A phenylalanine juts from a helix of phosphopantetheine adenylyltransferase from Thermomicrobium roseum, amid a hydrophobic patch bordered by charged side chains. This is the target site for an 80-residue helical minibinder.

Target sequence: MSHRALYPGTFDPITNGHVDVVQRAARLFDFLIVGIYAGHEGRAKQPLFSAEERRFLAEQALRHLPNVRVDVFSGLAVDYARAVGAQAIVRGLRAVSDFEYEFSLAHMYRHLAPDVDVVCLMTSSQYSFISSSMIKEVAQLGGNLTGLVPDHVAEALVQKFRTLVRE

Starting binder: GLEEAYEAFEEAFQRFMELIAEIMKKNPKFDEDKFNYKMDVIVIFILNSKNEEETIKSLKDGTKQAKELIKELEEILASQ

Backbone model:
């Protein structure tokens, strides 16, 4: 039986920390779907990039991995996992606070979909401080993004904030 | 109970991450993935426990396993 997993997230944008988790997950599963939430899912903040922009940026970042696909989805991650035949949902762990959150989330997922496992993977120490929110703040202030995100993502951030400043 | 088992694991988990980070600062060629994969397995068992009793057992077993990794990492750091 093929071992398929879903790595869900906003990916606004994808960072080198996300790429690290995807690369680790791609070695553990026969097929990995990187699932991008279509909208803000009722969150207070709208994403900086549209779902299509986030999909493109992620596809470019991950094209070196032949067993990885990027999709956009709506609704609960566990429902999508079932729809695409994923037996596991992958999450990344950067810090102790991430474990507390992921511990709670895993119990919620067990309640909703007891047949879908949760697989949390340690982020490499060099990327443990990276979040999409921090990346956007650094980019907005004109900071150096080298090593934090893929080069094409850094370029996209610069262009996005250049456009927003003019408007 | 559950809270005590959780806090013990969380403390060991934090120490593990601190050691990896310190070793990587001194030796960027260190293979942290070998240790990170072992921690991944520990966390998988904890997160996929069926009930509170199994969760407590997984946290306690995971803490013991994490402490073994910590001891090994402390020896590696001391040799740096």
């Amino acid at each position: 039986m093929s071992h398929r997993a879903l790595y869900p997230g906003t990916f606004d944008p994808i960072t080198n920390g996300h790429v690290d988790v995807v690369q680790r997950a791609a070695r553990l599963f026969d097929f990995l779907i990187v699932g991008i939430y279509a909208g803000h899912e009722g969150r207070a903040k709208q994403p900086l990039f549209s779902a299509e922009e986030r999909r493109f940026l992620a596809e470019q970042a991950l094209r070196h991995l032949p067993n990885v696909r990027v999709d956009v989805f709506s609704g609960l991650a566990v429902d999508y996992a079932r729809a695409v035949g994923a037996q596991a949902i992958v999450r990344g762990l950067r810090a102790v606070s991430d474990f507390e959150y992921e511990f709670s989330l895993a119990h919620m997922y067990r309640h909703l979909a007891p047949d879908v496992d949760v697989v949390c993977l340690m982020t490499s120490s060099q990327y443990s401080f990276i979040s999409s929110s921090m990346i956007k703040e650094v980019a907005q202030l004109g900071g150096n993004l080298t090593g934090l995100v893929p080069d094409h993502v850094a370029e996209a951030l610069v262009q996005k904030f250049r456009t927003l400043v003019r408007e | 109970g559950l809270e005590e088992a959780y806090e013990a694991f969380e403390e060991a988990f934090q120490r593990f991450m601190e050691l990896i980070a310190e070793i990587m600062k001194k030796n960027p060629k260190f293979d942290e993935d070998k240790f990170n994969y072992k921690m991944d397995v520990i966390v998988i068992f904890i997160l996929n426990s069926k009930n509170e009793e199994e969760t407590i057992k997984s946290l306690k077993d995971g803490t013991k396993q994490a402490k073994e990794l910590i001891k090994e990492l402390e020896e590696i750091l001391a040799s740096q």

All structures and binding outcomes here are computed, not measured. Each variant edits the current lead, the best binder so far.

What happens to binding in the p.Tyr6Arg/p.Asp33His variant?

Result: It likely goes up, and this becomes the current lead. On the binder's first helix, Arg6 keeps tyrosine's contact with target Phe103 but loses Phe99, which binder Glu10 and Ile46 now touch. On the second helix, His33 gives up a salt bridge to target Arg24, and Asn48 loses its hydrogen bonds to target Arg110. These contacts do not readily explain the gain.

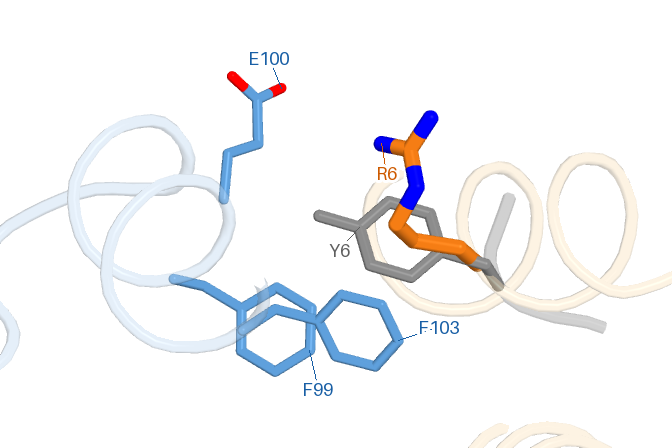
The p.Tyr6Arg edit, with the old side chain gray, the new one orange, and target Phe99, Glu100 and Phe103 blue. The close-ups each come from a single predicted structure, whose polar contacts are dashed; some don't hold up in repeat predictions, and the text doesn't count them.

Is p.Phe13His/p.Asn36Gln/p.Val43Ile likely to gain or lose affinity?

Result: It is likely to lose a great deal. In the current lead, Phe13 rests against target Leu93, Val96, Phe99 and Met122, a patch that binder Asn36 and Val43 also touch. The variant cannot be placed reliably. Polar histidine may suit this greasy surface poorly, though any of the edits could contribute.

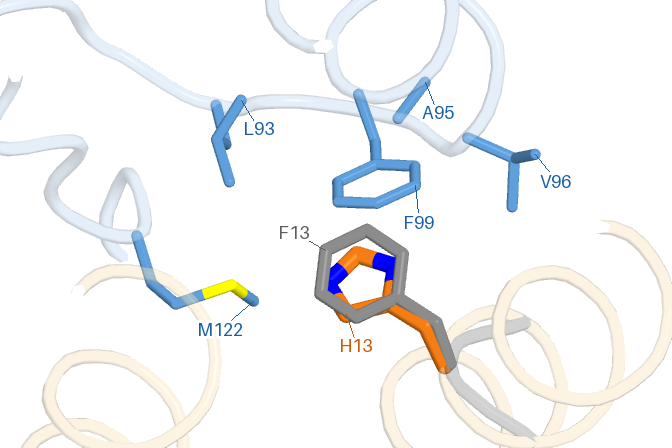
The p.Phe13His edit, overlaid on the current lead's pose, with target Leu93, Ala95, Val96, Phe99 and Met122.

Does p.Leu2Phe/p.Ser49Asp make a better or a worse binder?

Result: A worse one, by prediction. Binder Phe2 reaches target Phe103, which leucine only grazed, but binder Arg6 and Leu59 lose that ring, so the new contact may displace useful ones. In a binder loop, Asp49 retains serine's backbone hydrogen bond to target Arg110 and adds no salt bridge.

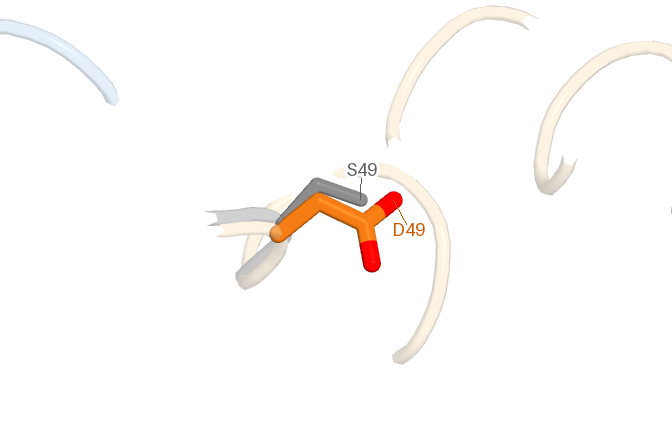
The p.Ser49Asp edit, with no target residue near enough to draw.

How does binding respond to p.Leu47Ala/p.Asn48Lys?

Result: It likely falls sharply. At the end of the current lead's second helix, Leu47 contacts target Glu102, Phe103 and Cys120, while Asn48 hydrogen-bonds to the backbone of target Val118. No dependable complex emerges for the variant. Alanine presumably leaves a gap, and lysine cannot reproduce an amide's bonding geometry.

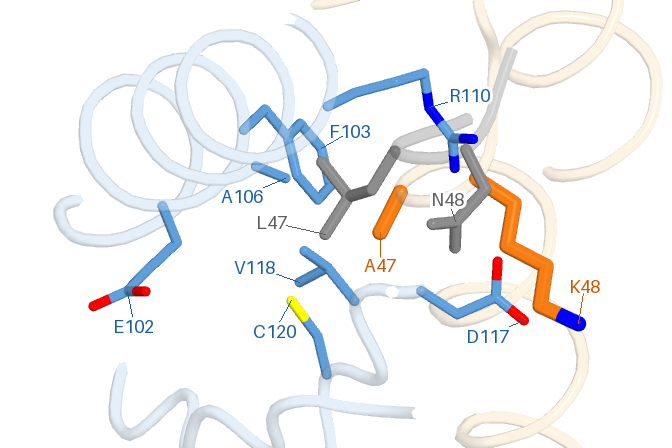
The p.Leu47Ala/p.Asn48Lys edits with target Glu102, Phe103, Arg110, Asp117, Val118 and Cys120.

Should we expect p.Phe13His/p.Glu32Asp to gain or lose affinity?

Result: Expect a large loss. Binder Glu32, on the second helix, hydrogen-bonds to the side chain and backbone of target Ser125, and the shorter aspartate may not reach. The variant's placement is uncertain. Histidine again replaces the binder's hydrophobic Phe13, which casts suspicion on it without isolating its effect.

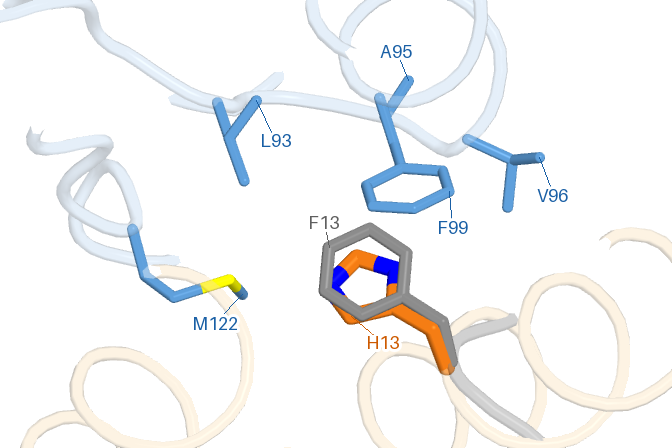
The p.Phe13His edit, superposed on the current lead's pose, beside target Leu93, Ala95, Val96, Phe99 and Met122.

Would you call p.Phe9Trp/p.Leu47Phe a better or a worse binder?

Result: It is predicted to be far worse. Binder Trp9 still meets target Phe99, and binder Phe47 adds target Phe99 and Ala106 to leucine's contacts. However, binder Glu10 loses its packing against target Phe99 and Glu100, and binder Phe16 leaves target Met122. The bulkier rings may nudge the first helix away.

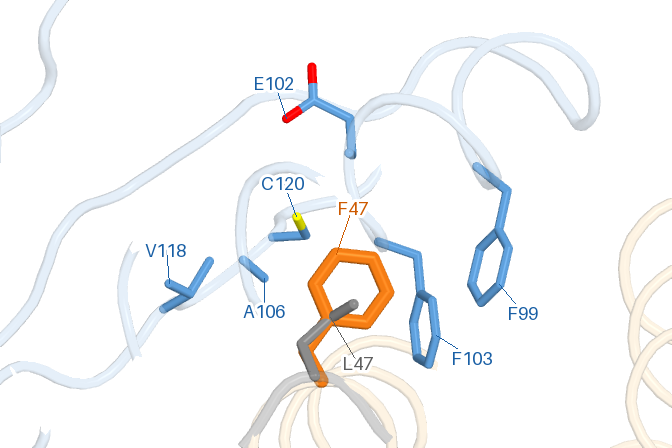
The p.Leu47Phe edit among target Phe99, Glu102, Phe103, Ala106 and Cys120.

What does p.Leu2Asp/p.Phe9Tyr/p.Ile44Val do to binding?

Result: It likely goes down. Binder Asp2 still skims target Phe103, while Tyr9 and Val44 keep their target partners, Phe99 and Val119 respectively. Elsewhere, binder Ile46 loses Phe99 and His33 gains a hydrogen bond to target Ser124. The smaller valine may cover the target strand less well, but the contacts single out no cause.

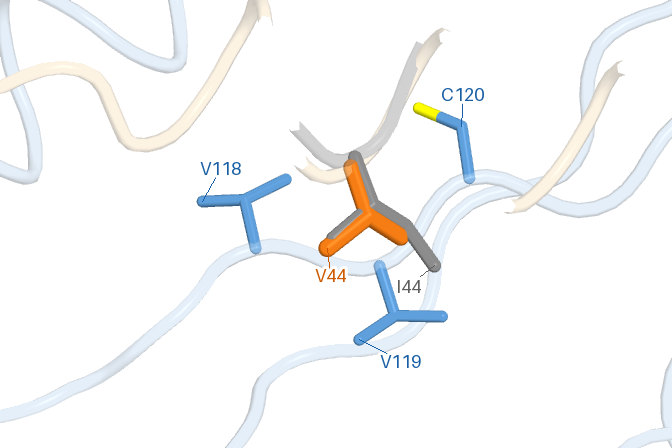
The p.Ile44Val edit beside target Val118, Val119 and Cys120.

Is affinity likely to rise or fall with p.Arg6Met/p.His33Asn/p.Leu47Tyr?

Result: It is likely to fall. Binder Met6 adds contact with target Phe99, and binder Asn33 stays peripheral. Binder Tyr47 touches more than leucine did and hydrogen-bonds to the backbone of target Phe99 and Phe103, though binder Leu59 loses Phe103. Both variants with a ring at position 47 fare worse, suggesting limited room there.

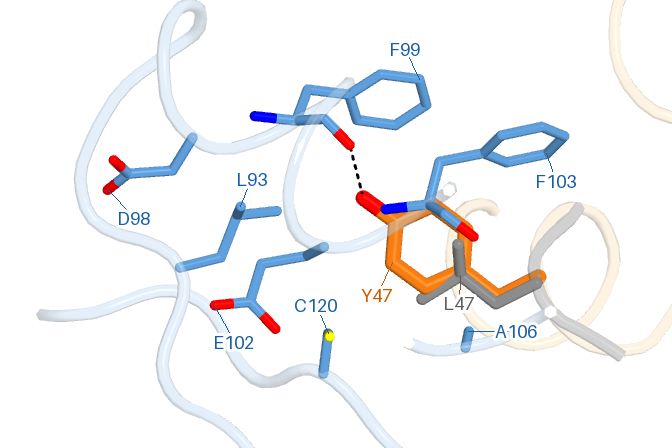
The p.Leu47Tyr edit with target Phe99, Glu102, Phe103, Ala106 and Cys120.

Is the binder better or worse with p.Glu10Asn/p.Met24Arg?

Result: Worse, as modelled. On the binder's first helix, Asn10 replaces a like-charge pairing with a hydrogen bond to target Glu100, and binder Arg6 gains a salt bridge there. The binder's new Arg24 hydrogen-bonds to target Ser125, which methionine hardly reached. These seemingly favorable changes leave the loss unexplained.

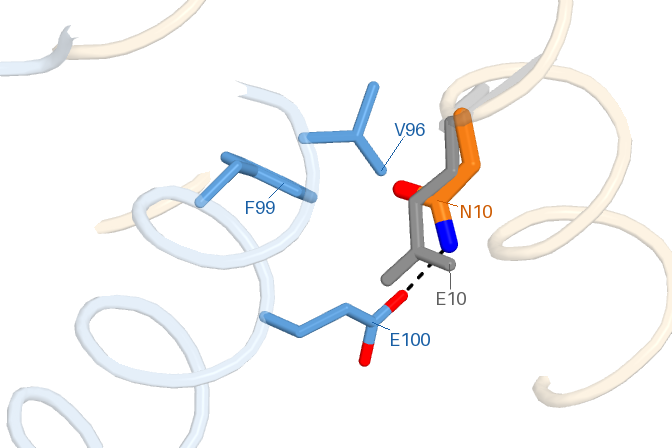
The p.Glu10Asn edit facing target Val96, Phe99 and Glu100.

What happens to binding with p.Glu10Arg/p.Asn51Tyr?

Result: It likely weakens. Binder Arg10 forms a salt bridge with target Glu100 but, like Asn10, loses contact with target Phe99, which may offset the attraction. Binder loop position 51 has no lasting target contact before or after, although an indirect effect remains possible.

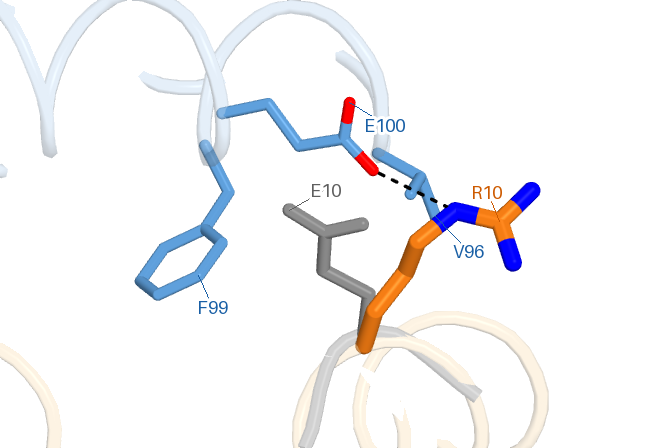
The p.Glu10Arg edit near target Val96, Phe99 and Glu100.

Does p.Phe13Leu/p.Ile44Tyr stand to gain or lose affinity?

Result: It likely gains a great deal, and becomes the current lead. Binder Leu13 loses target Leu93 but keeps a hydrophobic side chain against Val96, Phe99 and Met122. Binder Tyr44 retains isoleucine's contact with target Val119 and extends to hydrogen-bond with Asp117. A ring tipped with a hydroxyl plausibly suits this partly polar strand, though the edits are not tested separately.

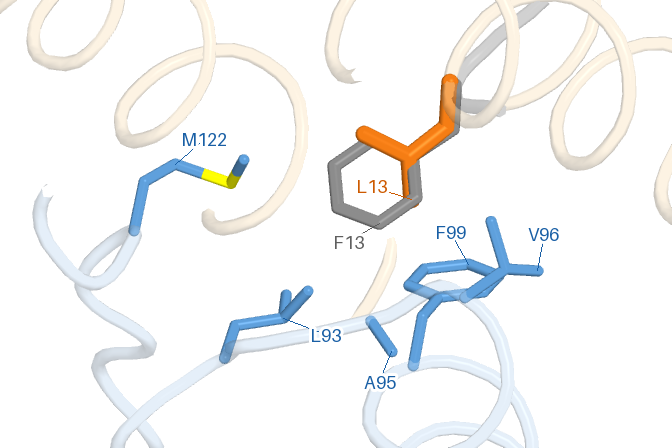
The p.Phe13Leu edit among target Leu93, Ala95, Val96, Phe99 and Met122.

Could you judge whether p.Glu10Lys/p.Phe16His/p.Asp40Asn gives a better or a worse binder?

Result: A better one is predicted, and it becomes the current lead. Binder Lys10 forms a salt bridge with target Glu100 and, unlike arginine, stays against Phe99, which may help. Binder His16 keeps contact with target Met122. Binder Asn40 gives up a salt bridge to target Arg24 but preserves the hydrogen bond to the Met122 backbone. No edit can be credited alone.

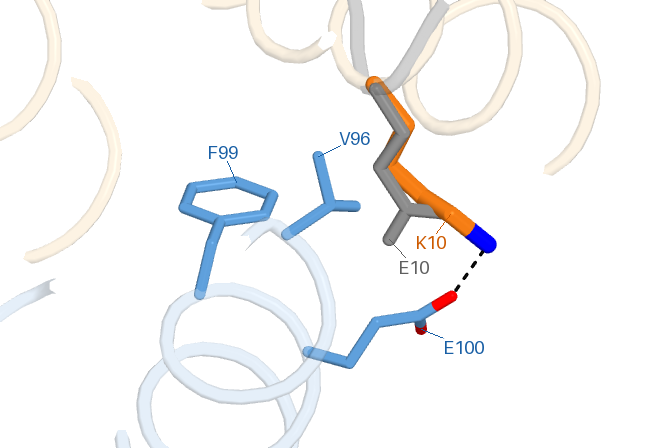
The p.Glu10Lys edit beside target Val96, Phe99 and Glu100.

Which way does binding move with p.His16Tyr/p.Glu32His?

Result: It likely goes down. Binder Tyr16 still leans on target Met122. Binder His32 keeps the hydrogen bond to the backbone of target Ser125 but loses the one to its side chain, and both His32 and neighboring His33 lose target Ser124. A looser hold on this edge may be responsible.

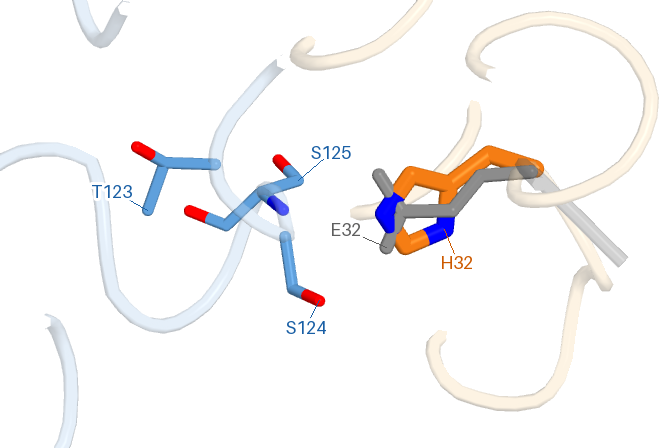
The p.Glu32His edit with target Thr123, Ser124 and Ser125.

Would p.Phe9Asp/p.Lys10Thr gain or lose affinity?

Result: It is likely to lose heavily. Binder Phe9 and Lys10 both cover target Phe99 in the current lead. The variant has no trustworthy pose, but aspartate would bring a charge against that ring, and threonine cannot keep the salt bridge to target Glu100.

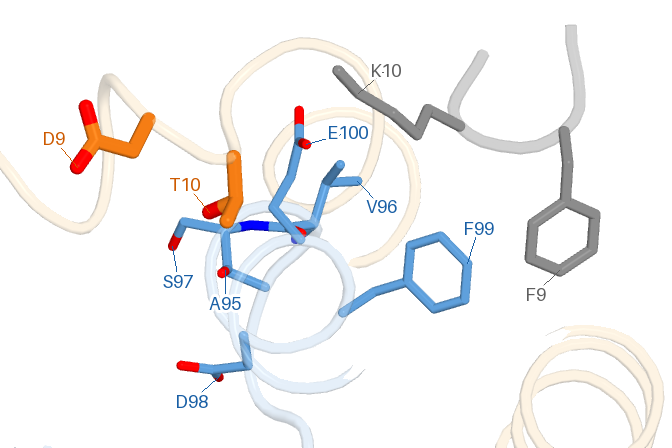
The p.Phe9Asp/p.Lys10Thr edits, overlaid on the current lead's pose, with target Val96, Asp98, Phe99 and Glu100.

Does p.Glu32Lys/p.Asn48His leave us with a better or a worse binder?

Result: A far worse one, by prediction. In the current lead, Glu32 hydrogen-bonds to target Ser125, and Asn48 to target Arg110 and the Val118 backbone. The edits may unfasten both ends of the binder's second helix, though no reliable structure shows this.

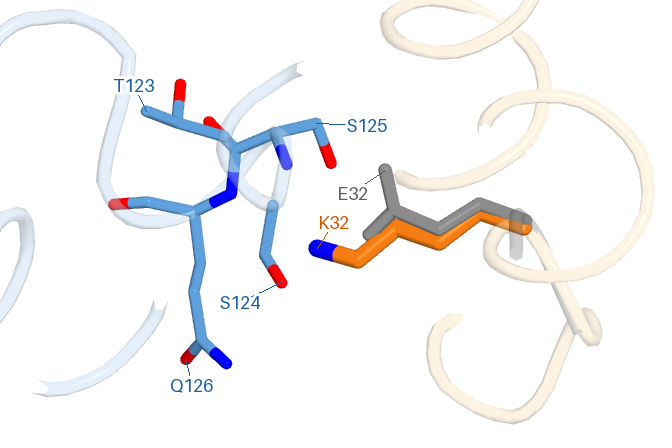
The p.Glu32Lys edit, superposed on the current lead's pose, with target Thr123, Ser124, Ser125 and Gln126.

The best design overall, predicted to bind far better than the start, carries p.Tyr6Arg/p.Glu10Lys/p.Phe13Leu/p.Phe16His/p.Asp33His/p.Asp40Asn/p.Ile44Tyr.

Its sequence: GLEEAREAFKEALQRHMELIAEIMKKNPKFDEHKFNYKMNVIVYFILNSKNEEETIKSLKDGTKQAKELIKELEEILASQ

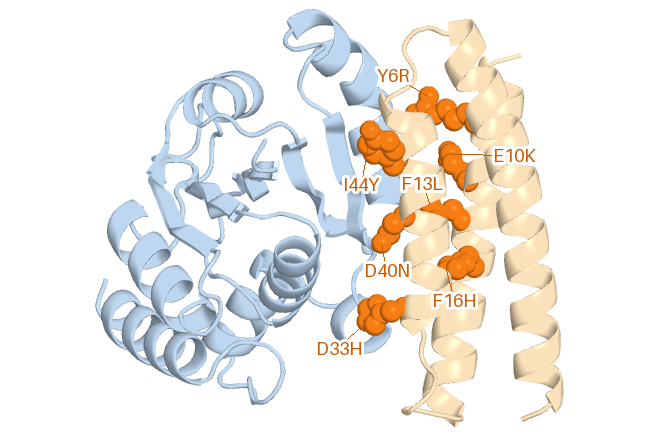
The whole final complex, with the target pale blue, the binder pale orange and side chains that differ from the start as orange spheres.

What does this target want from a binder? The predictions favor a hydrophobic center, with binder Phe9, Leu13, Val43, Ile46 and Leu47 covering the target's Val96, Phe99 and Phe103. Beside it, they favor side chains that combine packing with a polar tip: binder Lys10 toward target Glu100, and binder Tyr44 toward target Asp117. Binder Glu32, Asn40 and Asn48 supply hydrogen bonds to the target backbone.

Because the edits come in groups, the cautions are inferences. The predictions disfavor aspartate at binder position 9, histidine at 13, alanine or an aromatic ring at 47, and the tested replacements of Glu32 and Asn48. They also caution against adding bulk or a salt bridge at the expense of existing packing on the target's two phenylalanines.